Fitting a minibinder to a bacterial hydroxylase

The binding site on this bacterial hydroxylase posed a mixed chemical problem. Its strands and loops placed hydrophobic side chains beside charged and polar ones, and covering such a surface means displacing water from groups that shed it readily and from groups that do not.

The target sequence, possibly one domain of the enzyme: MKKSIQVNYLEIITPNVDQVCTSYSETLQVSFSEAIAELGGARTAALNSGDTLGIRTPMHDAEEPTTRPYYLVDDIKITVSEAENSGAQVLVPPMKTSHRSQCAIVSFDSIQNGFWQV

The starting minibinder, 85 residues long: MTMEEKIKMLTPKEAIYAGFEFVEEQADELKKKYAKTKSEKEKAKLKKEARAKIRKVAKAVAAKNPRFAVPLIARMFMPFELLLA

Predicted complex (target, then binder):
Amino acid sequence: MKKSIQVNYLEIITPNVDQVCTSYSETLQVSFSEAIAELGGARTAALNSGDTLGIRTPMHDAEEPTTRPYYLVDDIKITVSEAENSGAQVLVPPMKTSHRSQCAIVSFDSIQNGFWQV
Amino acid sequence: MTMEEKIKMLTPKEAIYAGFEFVEEQADELKKKYAKTKSEKEKAKLKKEARAKIRKVAKAVAAKNPRFAVPLIARMFMPFELLLA
């Protein structure tokens, strides 16, 4: 049986974290955690699917407000290589996180997409 | 030779990968210094110095990749901030 593709994390970047968290809480009836340092200070809420919505401030003045999906992948180096072969621009090469996982960010025609490997 | 000087000699793709590898190395080095340092003022100074090195490397990477300079500069700090958390 073929496993379905999974978006396990939706990252929202905004200078106005608390205001945006309130908007999502009121709109989607979800509750946000306190800031989680391992996620860049993101506040998170669980969605019905078990996927996570995370809302954080920019890490740099030049980081634009955006929404970025992260897809779970089995081999992040292969995934990034295949994305590059399809014409994507790598913005963050595969990098380790504090939990022995890896992430990467690529741009498909100015649309940012993340990948996550556990 | 400095990392920014080395980056000038790389291809656009090699520059991105080398730049992010440098950022990870800076984060690892800073963690080691934090373990030896108790002063919060000294920790803040060390972090500022590391960020200054990263900014120089980010500008060099952006120069090799001018069409993506803004998103690359914005993202070069991501591994540093996440690994230090």
């Amino acid at each position: 049986m073929k496993k379905s593709i999974q978006v396990n994390y939706l990252e929202i970047i905004t200078p106005n974290v608390d205001q945006v968290c309130t908007s999502y809480s009121e709109t989607l009836q979800v509750s946000f955690s306190e800031a989680i340092a391992e996620l860049g200070g993101a506040r998170t809420a669980a969605l019905n699917s078990g996927d996570t919505l995370g809302i954080r401030t920019p890490m740099h003045d030049a980081e634009e407000p955006t929404t970025r999906p992260y897809y779970l992948v089995d081999d992040i180096k292969i995934t990034v290589s295949e994305a590059e072969n399809s014409g994507a621009q790598v913005l963050v090469p595969p990098m380790k996180t504090s939990h022995r996982s890896q992430c990467a960010i690529v741009s498909f025609d100015s649309i940012q997409n993340g990948f996550w490997q556990v | 030779m400095t990392m920014e000087e080395k980056i000038k000699m790389l291809t656009p793709k090699e520059a991105i990968y080398a730049g992010f590898e440098f950022v990870e190395e800076q984060a690892d080095e800073l963690k080691k210094k934090y373990a030896k340092t108790k002063s919060e003022k000294e920790k803040a100074k060390l972090k500022k110095e590391a960020r200054a090195k990263i900014r120089k490397v980010a500008k060099a990477v952006a120069a090799k990749n001018p069409r993506f300079a803004v998103p690359l500069i914005a993202r070069m700090f991501m591994p540093f901030e996440l690994l230090l958390a």

All structures and binding effects described here were computed, not measured. Each variant was compared with the baseline, the best design up to that point. Edits always refer to the binder.

1. M78S shortened a helix 4 methionine that lay against target M59 and I105. Predicted binding was weaker, and the variant could not be placed reliably on the target. A small, polar serine probably left that hydrophobic patch poorly covered.

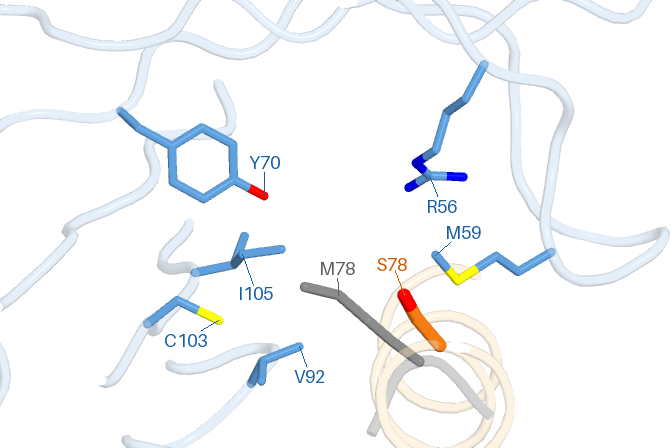
M78S is overlaid on the baseline pose, with the old side chain in gray, the new one in orange and target residues, including M59, Y70 and I105, in blue. Each close-up shows one of several predicted models, with close polar atoms joined by dashes; the discussion ignores those that don't recur across predictions.

2. A74H enlarged a helix 4 alanine that touched target A62 and E63. The edit was computed to be unfavorable. No dependable pose emerged, so the contacts could not explain why histidine fared poorly in this design.

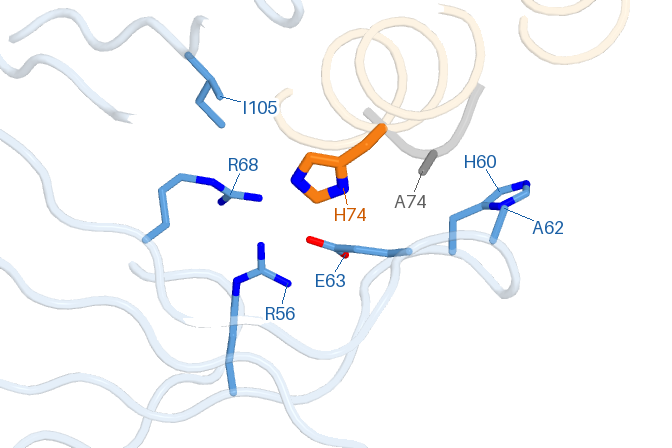
A74H is overlaid on the baseline pose near target H60, A62, E63 and R68.

3. R55E reversed the charge of a helix 3 residue that had no consistent contact with the target. Predicted binding was much stronger, and this became the baseline. E55 rested against target H60 and hydrogen-bonded to it, while binder R51 gained a hydrogen bond to the backbone of target M59. The carboxylate likely helped secure this loop by accepting a bond from histidine, even though binder R75 now sat near another positive charge, target R56.

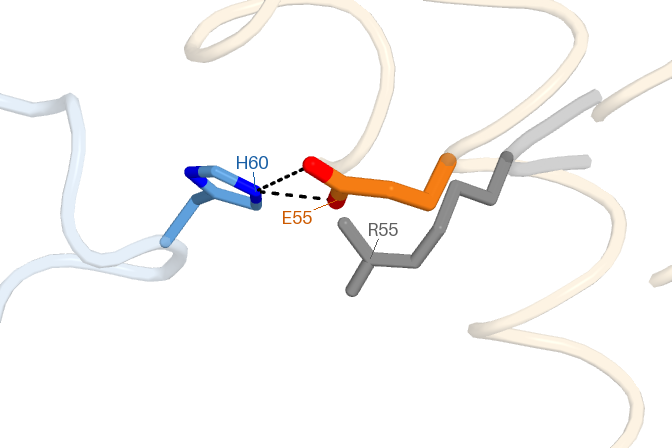
R55E is shown beside target H60.

4. L72W/I73V/A85I changed two helix 4 residues and the chain's end. L72 had contacted target L91, I73 had grazed target H60 and A62, and A85 had met target A37 and E38. The modelled interface deteriorated sharply. V73 reached target H60 and I85 kept alanine's partners, but W72 only brushed target V90 and L91, and the hydrogen bonds from binder R51 and E55 vanished. The bulky tryptophan may have unseated the helix, though no edit was tested alone.

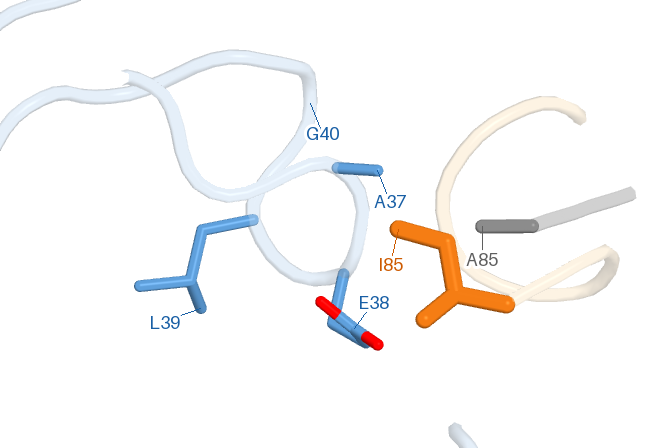
A85I is shown with target A37, E38, L39 and G40.

5. F68N/A74K/P79W replaced a loop phenylalanine touching target Q89 and L91, the alanine beside target A62 and E63, and a helix 4 proline against target M95. The combination was predicted to be severely damaging and gave no reliable bound arrangement. Lost aromatic contact or crowding by the two larger residues could have contributed.

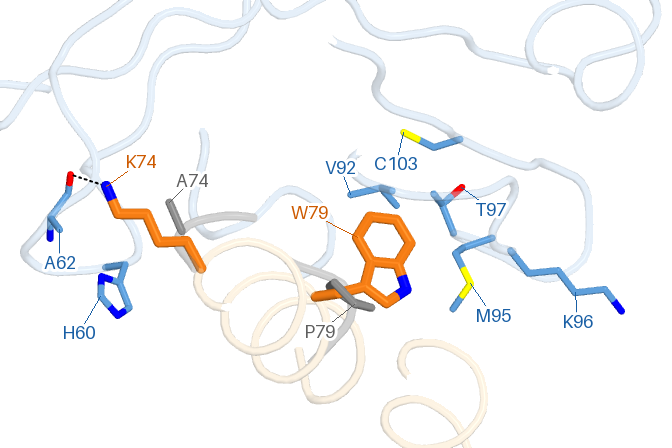
A74K and P79W are shown near target H60, A62, V92 and M95.

6. F77M exchanged the helix 4 ring lying against target H60 for a flexible chain. Predicted binding was greatly reduced. M77 found no lasting partner, binder R51 and E55 lost their hydrogen bonds, and binder P71 left target L91. The flat ring probably supported the histidine loop in a way that methionine could not, despite also being hydrophobic.

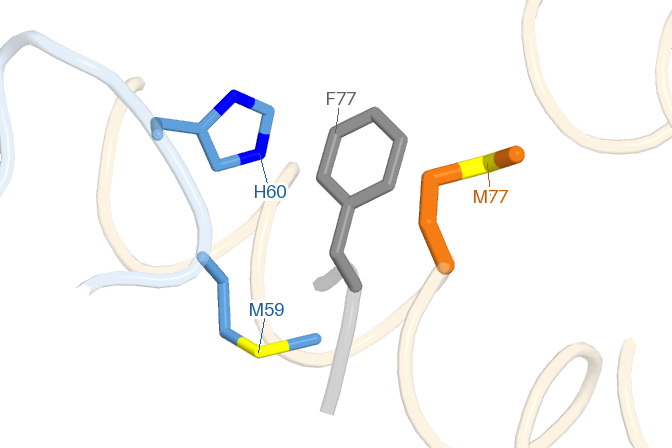
F77M is shown with target M59 and H60.

7. R75N replaced a helix 4 arginine that contacted target L91 and V92 and formed a salt bridge with target E63, while lying close to target R56 and R68. The edit was computed to be favorable and was carried forward. N75 hydrogen-bonded to target R68 and Q112 and still touched target V92. A neutral amide apparently turned charge repulsion into polar pairing, which outweighed the lost salt bridge.

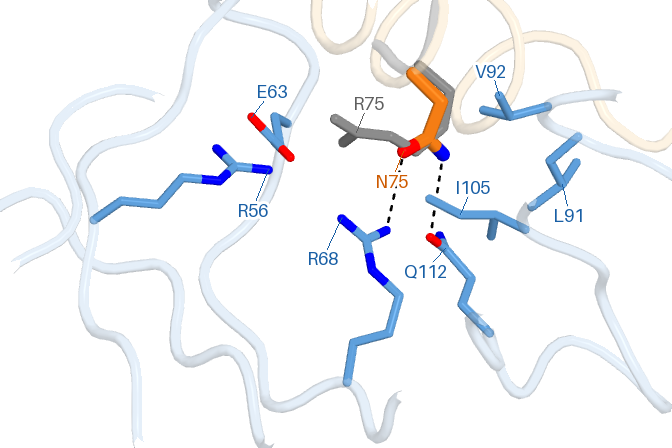
R75N is shown among target R56, E63, R68, V92 and Q112.

8. I16L/F68I/L82Q altered three separate spots. I16 in helix 2 had skimmed target Q89, V90 and P93, F68 had touched target Q89, and L82 in helix 4 had nestled against target L39 and T97. Predicted binding was far weaker. The binder shifted, with L16 meeting target V90 and I68 meeting target Q89 and L91, while Q82 made only glancing contacts and binder L72 left target L91. A polar group at hydrophobic position 82 was one plausible cause, but it was not isolated.

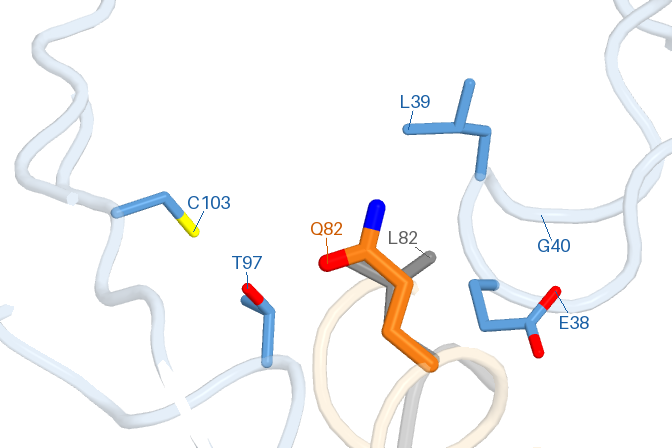
L82Q is shown near target E38, L39, T97 and C103.

9. R51G removed the helix 3 side chain that hydrogen-bonded to the backbone of target M59. The modelled interface deteriorated. Glycine made no persistent contact, and binder F20 and M78 lost touch with target M95 and V92, respectively. The missing bond was a likely cause, perhaps compounded by glycine's tendency to loosen helices.

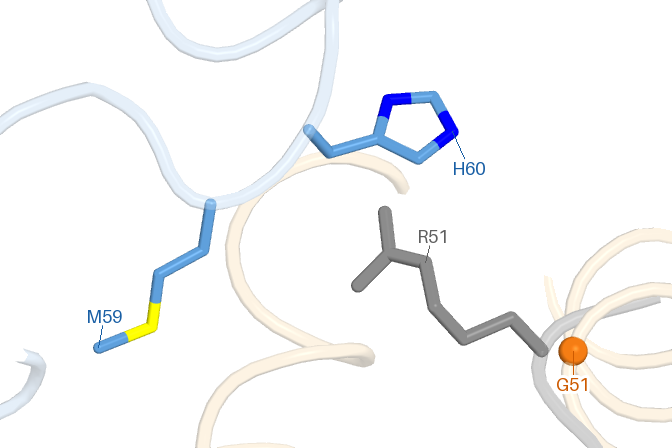
R51G is shown with target M59 and H60.

10. R51S put a small hydroxyl side chain in place of the same arginine, the partner of target M59. Predicted binding was reduced. S51 did not engage the target, and new contacts from binder I16 and L83 did not compensate. Serine can donate a hydrogen bond, but it was presumably too short to deliver one here.

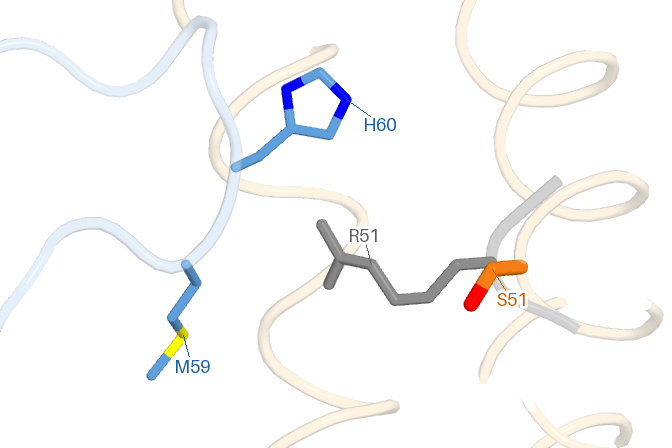
R51S is shown beside target M59 and H60.

11. E55W swapped the glutamate bonded to target H60 for a large aromatic residue. This was computed to be strongly unfavorable, and the binder's position became uncertain. Together with the earlier arginine, the result suggested that this spot suited a hydrogen-bond acceptor better than a large side chain that could only donate.

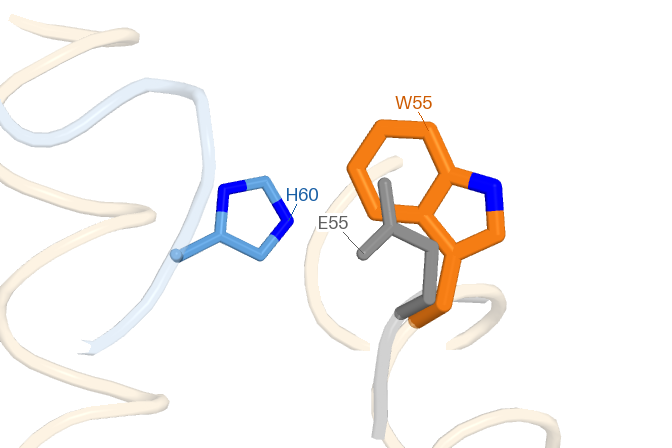
E55W is overlaid on the baseline pose beside target H60.

12. R51F introduced a ring where arginine had reached the backbone of target M59. The edit was predicted to be damaging. F51 did lean on target H60, but its side chain could not form the hydrogen bond. All three replacements thus pointed to a need for both reach and a donor group.

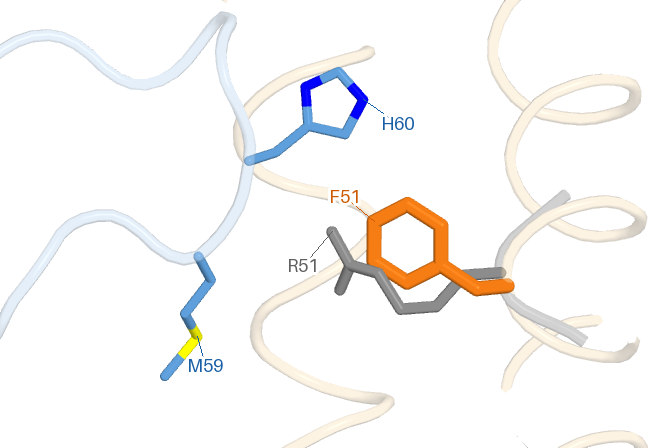
R51F is shown near target M59 and H60.

13. F20V/P71S/A74H changed a helix 2 phenylalanine spanning target L91, V92, P93 and M95, a helix 4 proline on target L91, and the alanine next to target A62 and E63. Predicted binding improved, and all three edits entered the baseline. V20 retained only target P93, and S71 stayed on target L91. H74 contacted target H60, A62 and E63 and hydrogen-bonded to target Q112, while binder R67 gained a salt bridge with target D109. The contrast with variant 2 suggested that histidine's fit depended on its surroundings, although this variant alone could not apportion credit.

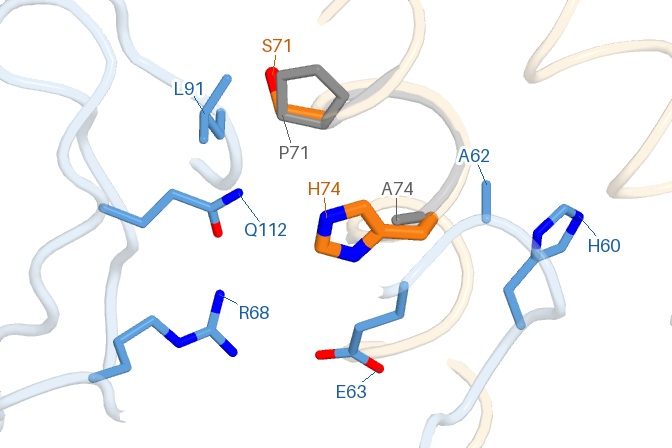
A74H and P71S are shown with target H60, A62, E63, L91 and Q112.

14. T2S/H74A/P79V edited a loop threonine with no regular target partner, the histidine bonded to target Q112, and the proline on target M95. Predicted binding was weaker. V79 added contact with target V92, but A74 reached neither H60 nor Q112 of the target, and binder N75 and M78 parted from target L91 and Y70, respectively. Removing histidine may have contributed, though the effects were mixed together.

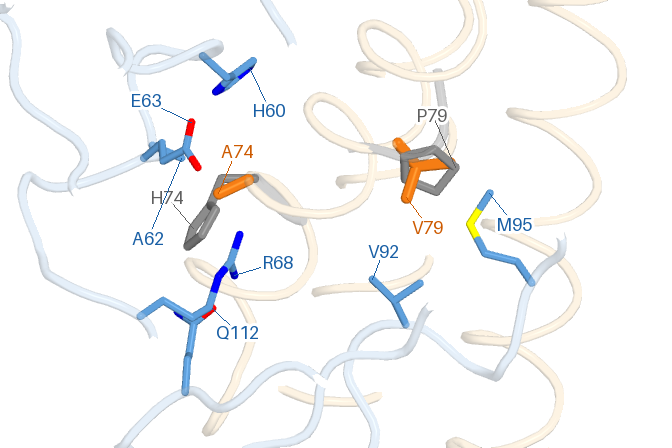
H74A and P79V are shown with target H60, V92, M95 and Q112.

15. Y17F took the hydroxyl off a helix 2 tyrosine resting on target P93. Predicted binding was essentially unchanged, and the baseline kept tyrosine. F17 held the same contact, although binder V20 slipped off that proline. The ring seemed to matter more than its hydroxyl.

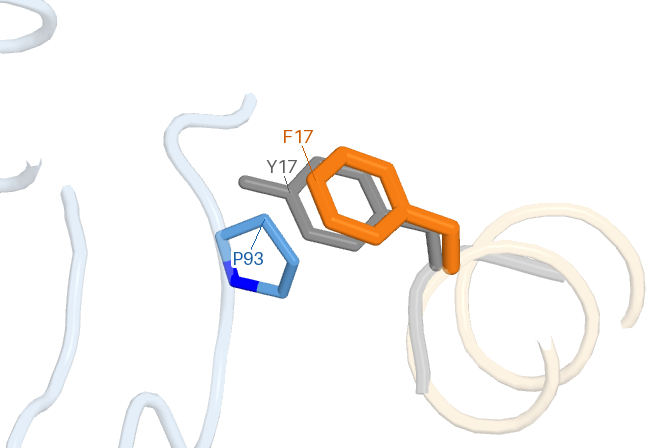
Y17F is shown beside target P93.

16. H74A, on its own, removed the ring that touched target H60, A62 and E63 and bonded to target Q112. The edit was computed to be unfavorable. Alanine kept only target A62 and E63, and binder I73 lost target H60. This isolated a predicted benefit of histidine in this background, probably from linking the target loop to the strand bearing Q112.

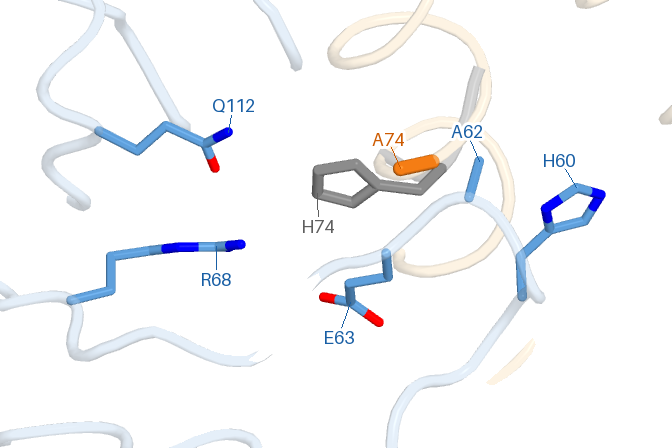
H74A is shown among target H60, A62, E63, R68 and Q112.

17. N65F/S71E/P79V replaced a loop asparagine that grazed target Q89, the serine on target L91 and the proline on target M95. The modelled interface deteriorated. F65 met target Q89, E71 touched target L91 and Q112, and V79 touched target V92 and M95. However, binder H74 lost target H60 and A62, and binder N75 lost target L91. The added contacts may have displaced more useful ones, with no single edit identifiable as the cause.

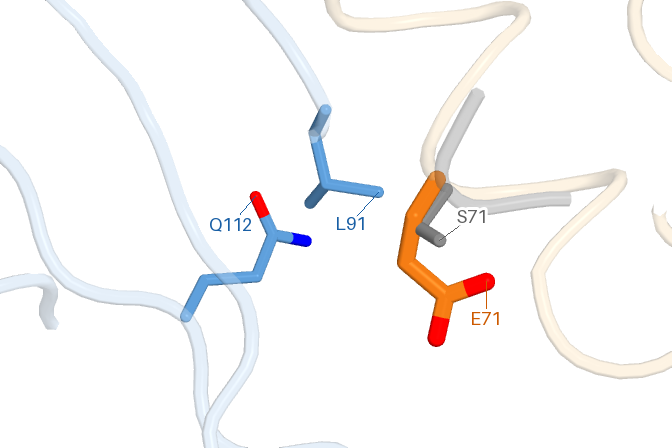
S71E is shown with target L91 and Q112.

The best design overall was variant 13, which carried F20V/R55E/P71S/A74H/R75N relative to the start. Its predicted binding was much stronger than the starting design's, and its interface was modelled with confidence.

Its sequence: MTMEEKIKMLTPKEAIYAGVEFVEEQADELKKKYAKTKSEKEKAKLKKEARAKIEKVAKAVAAKNPRFAVSLIHNMFMPFELLLA

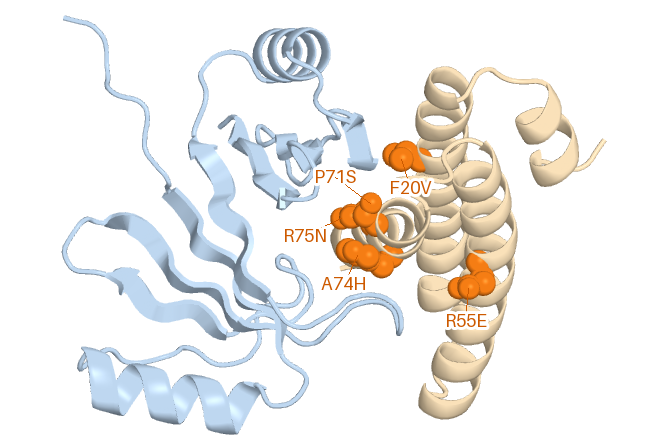
The whole final complex is shown with the target in pale blue, the binder in pale orange and the side chains that differ from the start as orange spheres.

The predictions favored a binder whose helix 4 combined hydrophobic cover with well-placed polar groups. M78 supplied a long nonpolar chain for target M59, Y70 and I105, and F77 supplied a ring for target H60. Leucines at 72 and 82 covered target L91 and L39, though support for them came only from combined edits. Neutral N75 suited target R68 and Q112, and H74 helped in the final surroundings despite faring poorly in the starting ones.

On helix 3, the predictions favored an acceptor, E55, for target H60 and a long donor, R51, for the backbone of target M59. On helix 2, either tyrosine or phenylalanine at 17 served against target P93. They disfavored arginine at 55 or 75, tryptophan at 55, short or nonpolar residues at 51, methionine at 77 and serine at 78. Extra contacts generally brought no predicted gain when they came at the cost of the binder's hold on the target loop around M59 and H60.